Client: An isoleucine on a helix of my target, a DUF952 domain-containing protein from Haloarchaeobius, lies in a site that mixes hydrophobic and acidic side chains. I have a helical minibinder of 92 residues for it.

The target sequence is: MGLILHIVPESDWDDDADEYRPPSLDEEGFIHCSKPEQVEDVANHPANDFPDDSLLVCIDESKVDADIEYEDGFPHIYGPLNTDAVASVVEFPITDEGEFGLPISVAMVEADVIKNSGT

The starting binder is: SIEAYKRRLAEMAEEAKAEARRKGAPEVVETVEQAQQAKVSAVVFAQTEPEEGLARLKRLRKAVLNEKNKLLKKLLLPLVSFSVDTVKRMMQ

Backbone model:
């Protein structure tokens, strides 16, 4: 499984929807995603103002219906996200220092998934 | 050797799970067990992709260091640190 992540405020995520269309899809043409090694820097960047109750949407890249293009190493989804590509949705925890930190659950999935993709 | 790593990690994981059981924390037992598989996978992957395998183990270690559950952190940190050190030795 190729794991990519999307940060979304809790209020903007609908567990019951069949597809997800954030404002960036209409405004910029794509959904902003991150690889696990990128997501903390994105979440904590001063230009980004994610609320403390933000979620991580964990996406199996291979199940996404829309085209995915990488720009400067960042995955961009050019279309609505079919929610059956979402493997899990978890809280993006805030550390004692007040910053977003990658949860153990996501770090474990990243480590385990790659064992099967060796070439 | 990778087999020596797997054997030692399994010993450490069984000790950690036993302590979690004594403290009545079955959710910690489950997490230690799941994390064992992930660490083995990353170390095996590091045999061919050592820099990326190391980076993944370091991200897992950072996630463990940020964990608010003190028992989980106490029990996982030695295991993930052992795995990081194993890959670092492989790279020398």
């Amino acid at each position: 499984m190729g794991l990519i992540l999307h940060i979304v405020p809790e209020s903007d995520w609908d567990d019951d929807a069949d597809e997800y269309r954030p404002p960036s899809l209409d405004e910029e043409g794509f959904i902003h995603c991150s690889k696990p090694e990128q997501v903390e820097d994105v979440a904590n960047h001063p230009a980004n103002d994610f609320p403390d109750d933000s979620l991580l949407v964990c996406i199996d890249e291979s199940k996404v219906d829309a085209d995915i293009e990488y720009e400067d190493g960042f995955p961009h989804i050019y279309g609505p996200l079919n929610t059956d590509a979402v493997a899990s949705v978890v809280e993006f925890p805030i550390t004692d220092e007040g910053e977003f930190g990658l949860p153990i659950s996501v770090a474990m999935v990243e480590a385990d998934v790659i064992k099967n993709s060796g070439t | 050797s990778i087999e020596a790593y797997k054997r030692r990690l399994a010993e450490m994981a069984e000790e950690a799970k036993a302590e979690a059981r004594r403290k009545g924390a079955p959710e910690v037992v489950e997490t230690v067990e799941q994390a064992q598989q992930a660490k083995v996978s990353a170390v095996v992957f590091a045999q061919t992709e050592p820099e990326e395998g190391l980076a993944r183990l370091k991200r897992l270690r950072k996630a463990v260091l940020n964990e608010k559950n003190k028992l989980l952190k106490k029990l996982l940190l030695p295991l993930v640190s052992f795995s990081v050190d194993t890959v670092k030795r492989m790279m020398q």

Consultant: Every structure and effect we discuss comes from computation, and none from experiment. In the starting model, binder helices 2 and 3 lie against the target stretch from Ile104 to Asp112, and helix 3 also reaches target Glu37, Glu40 and Thr95. Each variant is built on the current lead, the best design so far, and compared with it.

Client: What does changing binder threonine 86 to valine do?

Consultant: The predicted effect is neutral, so it is not kept. Neither side chain has a lasting contact with the target from this spot on helix 4.

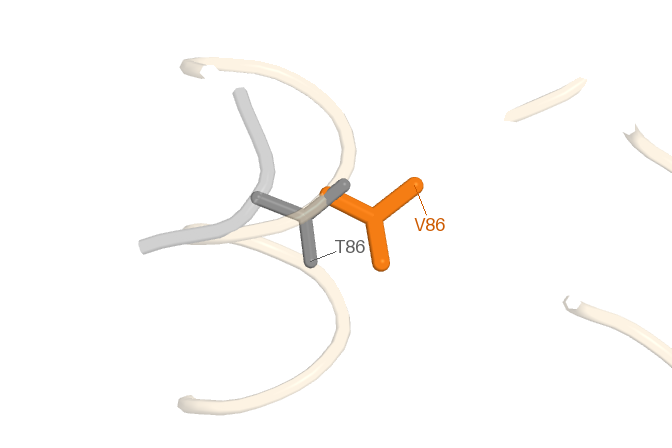
Threonine 86 to valine has no target residue near enough to draw; close-ups show old side chains in gray, new ones in orange and target residues in blue. Dashes in these pictures mark polar contacts in a single prediction; a bond that most other predictions lack is treated as absent in the text.

Client: And alanine 63 to phenylalanine, on helix 3?

Consultant: That is computed to be highly unfavorable. Ala63 rests against target Ile104, and with phenylalanine the binder has no reliable placement. There is probably no room for a ring where the methyl group fits.

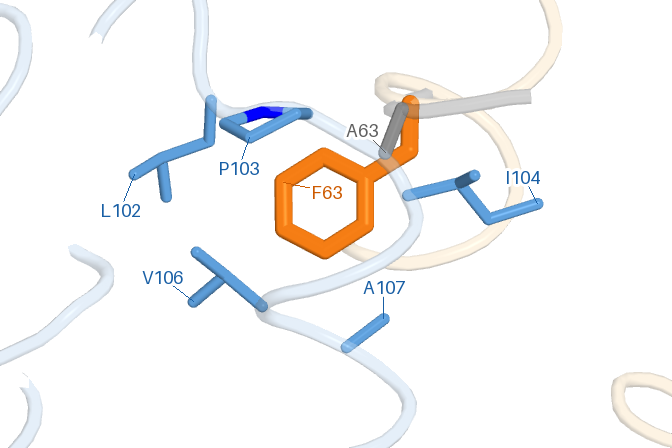
Alanine 63 to phenylalanine is shown with target Leu102, Pro103, Ile104 and Ala107.

Client: What about its neighbor, valine 64 to phenylalanine?

Consultant: It is expected to reduce affinity sharply. Val64 also meets target Ile104, and the replacement leaves the complex uncertain. I infer that the fit around this isoleucine is too close for extra bulk.

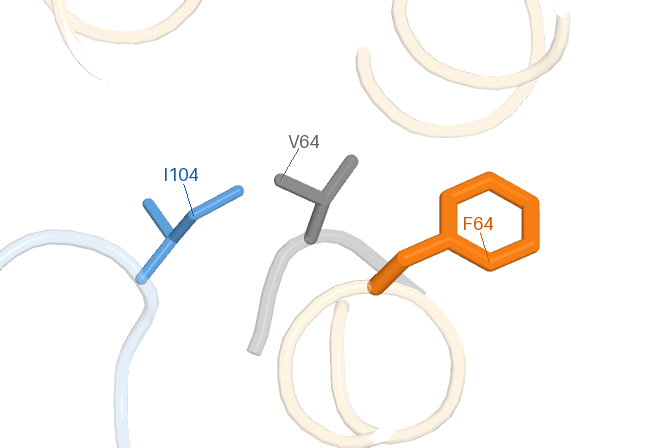
Valine 64 to phenylalanine appears beside target Ile104.

Client: Suppose we combine alanine 38 to serine with arginine 56 to glutamate.

Consultant: The predicted effect is strongly negative. Ala38 on helix 2 touches target Met108, Ala111 and Asp112, while Arg56 on helix 3 lies against target Glu110. No dependable arrangement emerges for the variant. Glutamate may repel Glu110, and a hydroxyl may suit the largely nonpolar patch poorly, but the two effects cannot be separated.

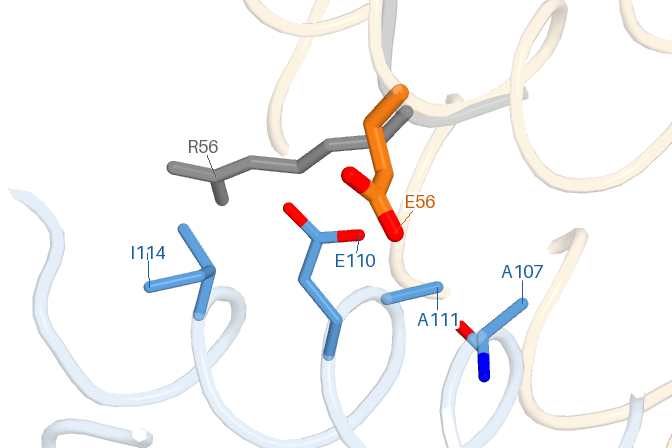
Arginine 56 to glutamate is overlaid on the earlier pose, with target Ala107, Glu110, Ala111 and Ile114.

Client: How does asparagine 66 to tyrosine fare?

Consultant: It is computed to be very unfavorable. Asn66, at the end of helix 3, sits against target Thr95. With tyrosine the binding mode becomes unclear, perhaps because the ring is too large.

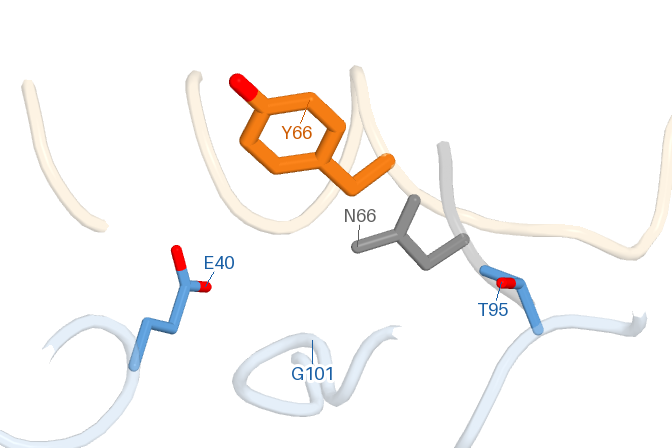
Asparagine 66 to tyrosine is drawn with target Glu40, Thr95 and Gly101.

Client: And asparagine 66 to serine?

Consultant: The predicted effect is negative, though less severe. Serine only grazes target Thr95. Taken with tyrosine, this suggests that asparagine's intermediate size lets it reach the target without crowding.

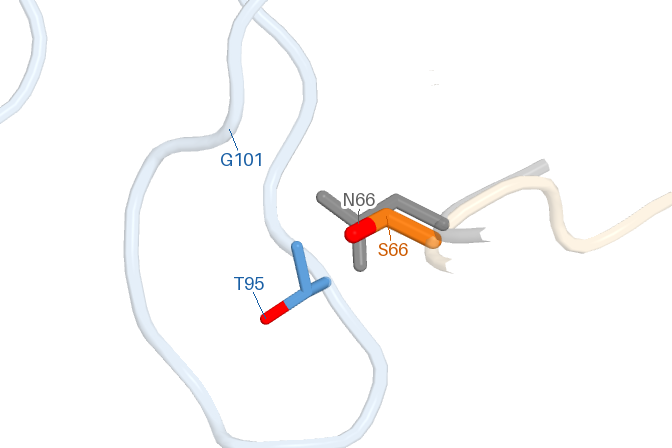
Asparagine 66 to serine appears near target Thr95 and Gly101.

Client: What happens with lysine 62 to glutamate, on helix 3?

Consultant: Predicted affinity is about unchanged, and the current lead keeps lysine. The salt bridge to target Glu40 disappears, and glutamate finds no steady partner. Binder Gln34 also loses target Met108, and binder Ser41 its hydrogen bond to target Asp112. New contacts from binder Ala38 and Ala63 to target Ala107 and Pro103, respectively, may compensate.

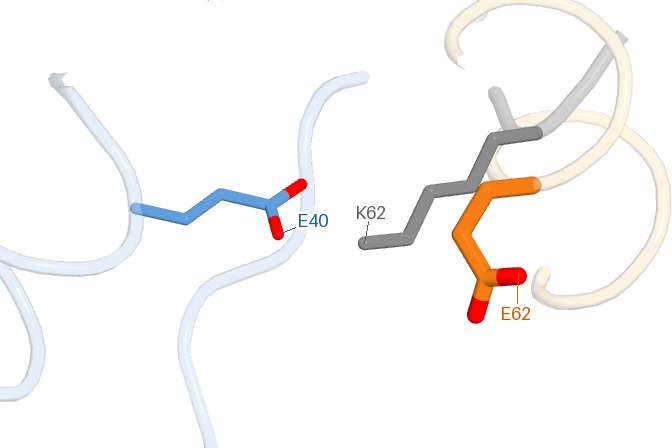
Lysine 62 to glutamate is shown with target Glu40.

Client: Consider glutamine 34 to arginine together with leucine 60 to valine.

Consultant: This pair is expected to reduce affinity. On helix 2, Arg34 only brushes target Met108, where glutamine rests against it, and binder Ala35 loses that methionine. On helix 3, Val60 retains leucine's contact with target Ala107 and adds Met108. Looser packing along helix 2 may be the cost, but either replacement could be responsible.

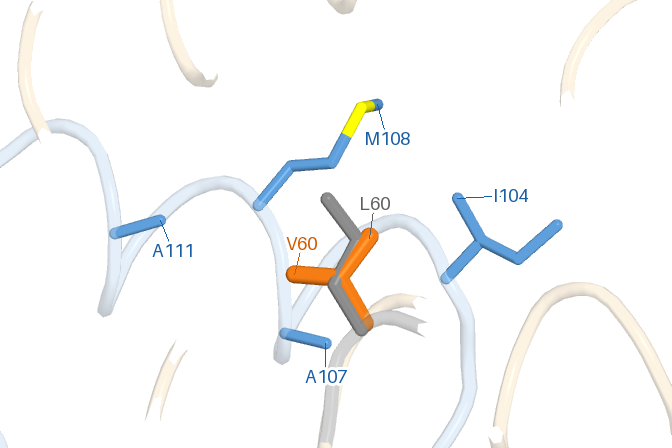
Leucine 60 to valine is drawn with target Ile104, Ala107, Met108 and Ala111.

Client: What about arginine 59 to histidine plus lysine 62 to aspartate?

Consultant: Together they are computed to be highly unfavorable. In the current lead, Arg59 on helix 3 lies along target Pro36 and Glu37 and forms a salt bridge with Glu110, while binder Lys62 pairs with target Glu40. The variant cannot be placed with confidence. Since position 62 tolerates glutamate, I suspect the loss of arginine's reach and charge, although neither replacement appears alone.

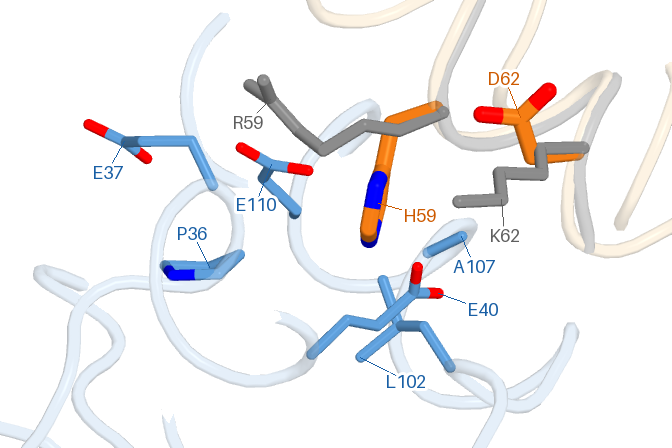
Arginine 59 to histidine and lysine 62 to aspartate are overlaid on the earlier pose, with target Pro36, Glu37, Glu40 and Glu110.

Client: And glutamate 67 to lysine, in the loop after helix 3?

Consultant: A large negative effect is predicted. Glu67 leans on target Ile104, and lysine leaves the complex poorly defined. That contact does not explain why reversing the charge matters so much.

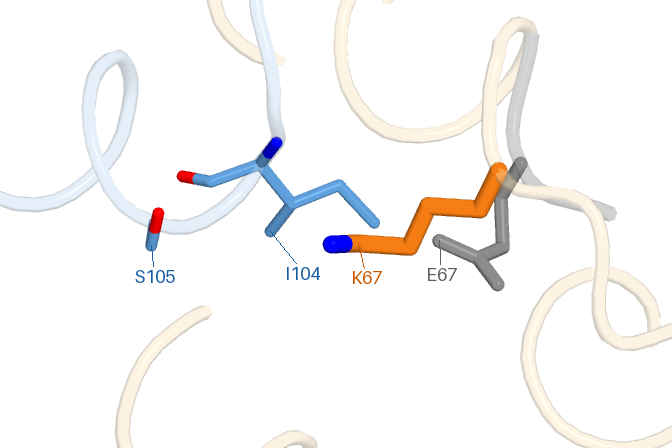
Glutamate 67 to lysine is superimposed on the earlier pose, beside target Ile104 and Ser105.

Client: How about glutamine 34 to methionine with arginine 56 to lysine?

Consultant: This variant is expected to enhance affinity and becomes the current lead. Met34 touches target Met108, as glutamine does. Where arginine simply lies against target Glu110, Lys56 forms a salt bridge with it, hydrogen bonds to its backbone, and meets target Ala111 and Val113. Lysine's flexible chain seems to suit those nonpolar neighbors while delivering its charge to the acid. Helix 2 gains hydrogen bonds too, from Gln37 to target Asp112 and from Ser41 to the backbone of target Val113 and Ile114.

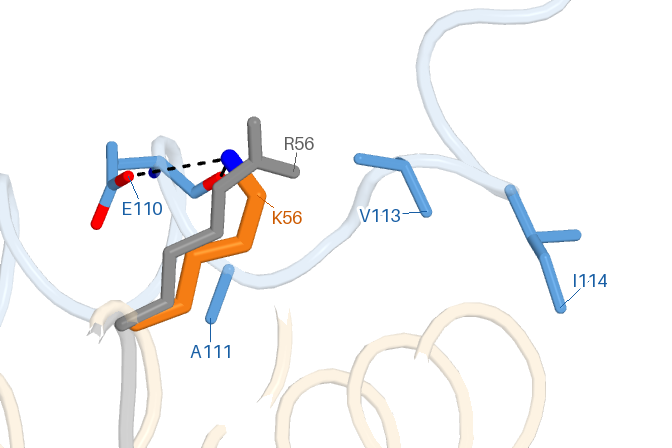
Arginine 56 to lysine is shown with target Glu110, Ala111, Val113 and Ile114.

Client: What if we change just lysine 56 to arginine again?

Consultant: The reversal is computed to be unfavorable, so lysine stays. Arginine keeps the backbone hydrogen bond to target Glu110 but loses the salt bridge and target Val113. The new hydrogen bonds from binder Gln37 and Ser41 vanish as well. Because Met34 is unchanged, this isolates a benefit from lysine that positive charge alone does not supply.

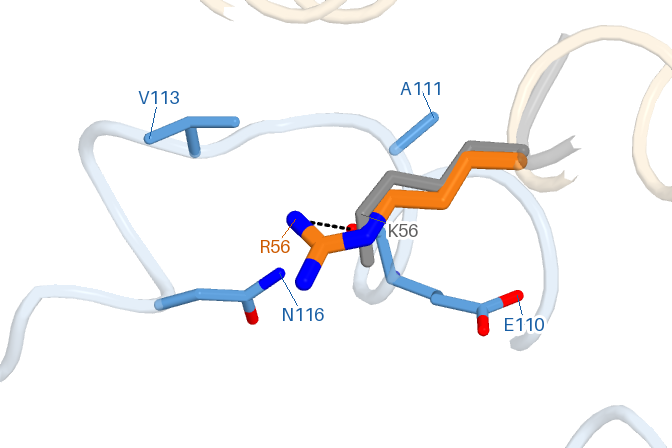
Lysine 56 to arginine appears with target Glu110, Ala111, Val113 and Asn116.

Client: What does alanine 35 to arginine do, on helix 2?

Consultant: It is expected to reduce affinity greatly. Ala35 touches target Met108, whereas Arg35 hydrogen bonds to the backbone of target Asp26 and meets Glu27 and Glu28, with the binder docked differently. The long side chain probably does not fit the original arrangement.

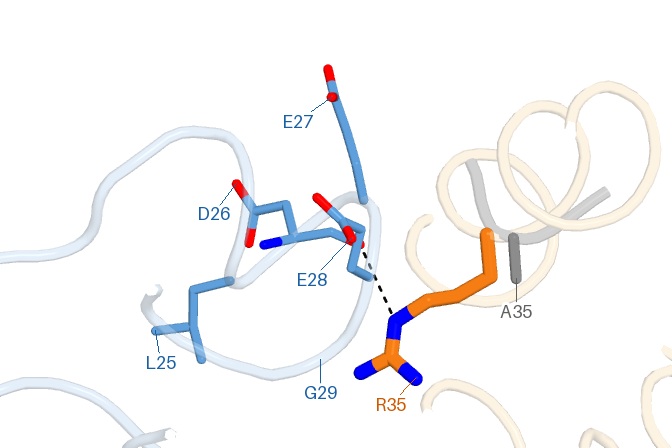
Alanine 35 to arginine is shown with the old binder laid onto the new pose, near target Asp26, Glu27 and Glu28.

Client: And alanine 38 to isoleucine with alanine 42 to leucine?

Consultant: The predicted effect is strongly negative. These helix 2 alanines face target Met108 and Ala111, respectively, and the variant yields no trustworthy complex. Larger side chains may hold the helices apart, though I cannot say which replacement matters more.

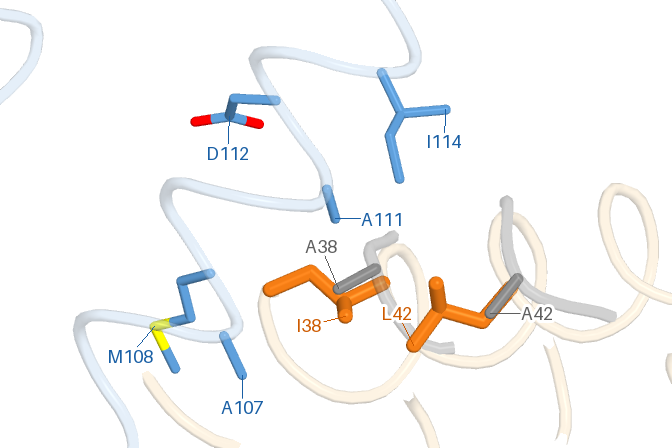
Alanine 38 to isoleucine and alanine 42 to leucine are drawn with target Met108, Ala111, Asp112 and Ile114.

Client: How does lysine 88 to glutamate fare, on helix 4?

Consultant: It is computed to be favorable and joins the current lead. Neither residue makes a steady contact with the target, so the contacts do not explain the gain.

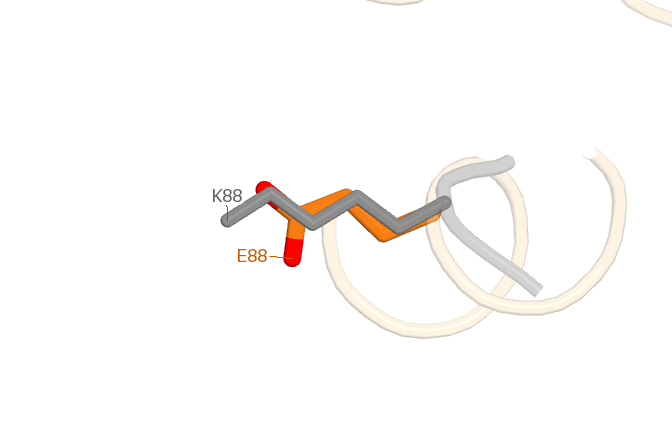
Lysine 88 to glutamate is shown with no target residue close enough to draw.

Client: Suppose we pair lysine 56 to phenylalanine with lysine 68 to threonine.

Consultant: That is expected to reduce affinity. Phe56 touches target Ala107, Glu110 and Ala111, but cannot make lysine's salt bridge or hydrogen bond. In the binder loop, Thr68 meets target Asp96 instead of hydrogen bonding to the backbone of Ile94. Binder Ala35 loses target Met108, and binder Gln37 and Ser41 lose their hydrogen bonds to target Asp112. Gains elsewhere, including a salt bridge from Arg59 to target Glu37 and a hydrogen bond from Asn66 to target Glu40, apparently fall short. Neither replacement can be blamed alone.

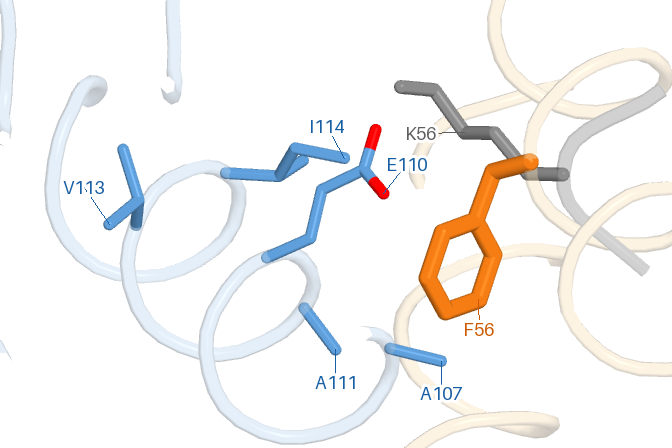
Lysine 56 to phenylalanine appears with target Ala107, Glu110, Ala111 and Val113.

Client: What about methionine 34 to glutamine with lysine 39 to alanine, both on helix 2?

Consultant: The predicted effect is positive, and both enter the current lead. Position 34 still touches target Met108, and position 39 has no steady partner before or after. Binder Leu60 gains target Met108 and binder Leu76 gains target Ile104, while binder Ala35 loses Met108. The hydrophobic surfaces may settle together better, but the credit belongs to the pair.

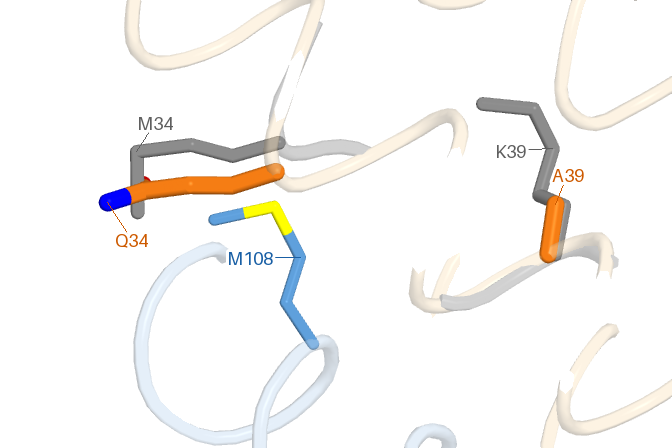
Methionine 34 to glutamine and lysine 39 to alanine are shown with target Met108.

Client: And valine 40 to threonine?

Consultant: It is computed to make little difference, so valine stays. Neither side chain engages the target steadily from this helix 2 position.

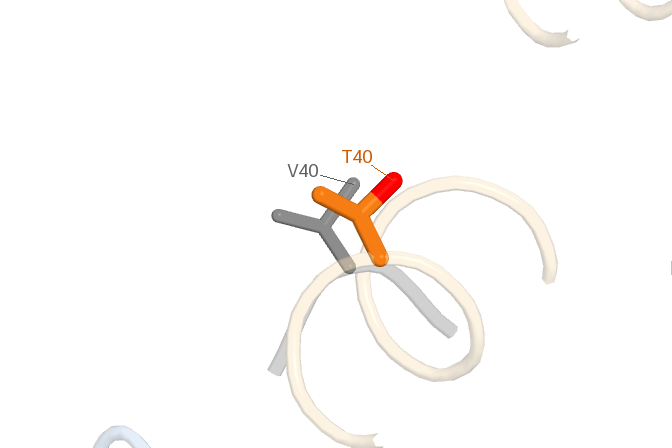
Valine 40 to threonine has no target residue near enough to be drawn.

Client: Which design is best overall?

Consultant: The current lead, which is computed to be far more favorable than the start. It carries lysine 39 to alanine, arginine 56 to lysine and lysine 88 to glutamate, with position 34 back at glutamine.

Its sequence is: SIEAYKRRLAEMAEEAKAEARRKGAPEVVETVEQAQQAAVSAVVFAQTEPEEGLAKLKRLRKAVLNEKNKLLKKLLLPLVSFSVDTVERMMQ

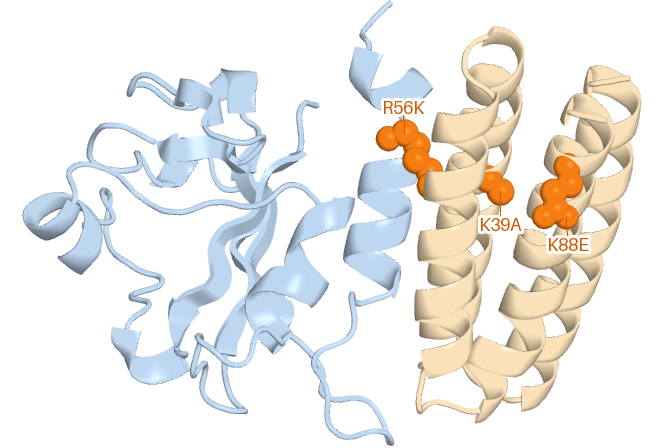
The whole final complex shows the target in pale blue and the binder in pale orange, with side chains that differ from the start as orange spheres.

Client: So what does this target want from a binder?

Consultant: The predictions favor a close fit around its hydrophobic helix. Binder Ala63, Val64, Glu67 and Leu76 surround target Ile104, binder Gln34, Ala38 and Leu60 cover target Met108, and binder Ala42 faces target Ala111. Small side chains appear best at 35, 63 and 64, and probably at 38 and 42, which change only in paired replacements.

Around that core, they favor lysine at 56 and probably arginine at 59, both paired with target Glu110, and a medium-sized asparagine at 66 against target Thr95. Polar Gln37 and Ser41 on the binder supply hydrogen bonds to target Asp112, and Ser41 and Lys68 to the target backbone.

They argue against aromatic rings at 63, 64 and 66, serine at 66, arginine at 35 or 56, and lysine at 67. Although the site is acidic, the predictions favor carefully placed positive charge over simply adding more.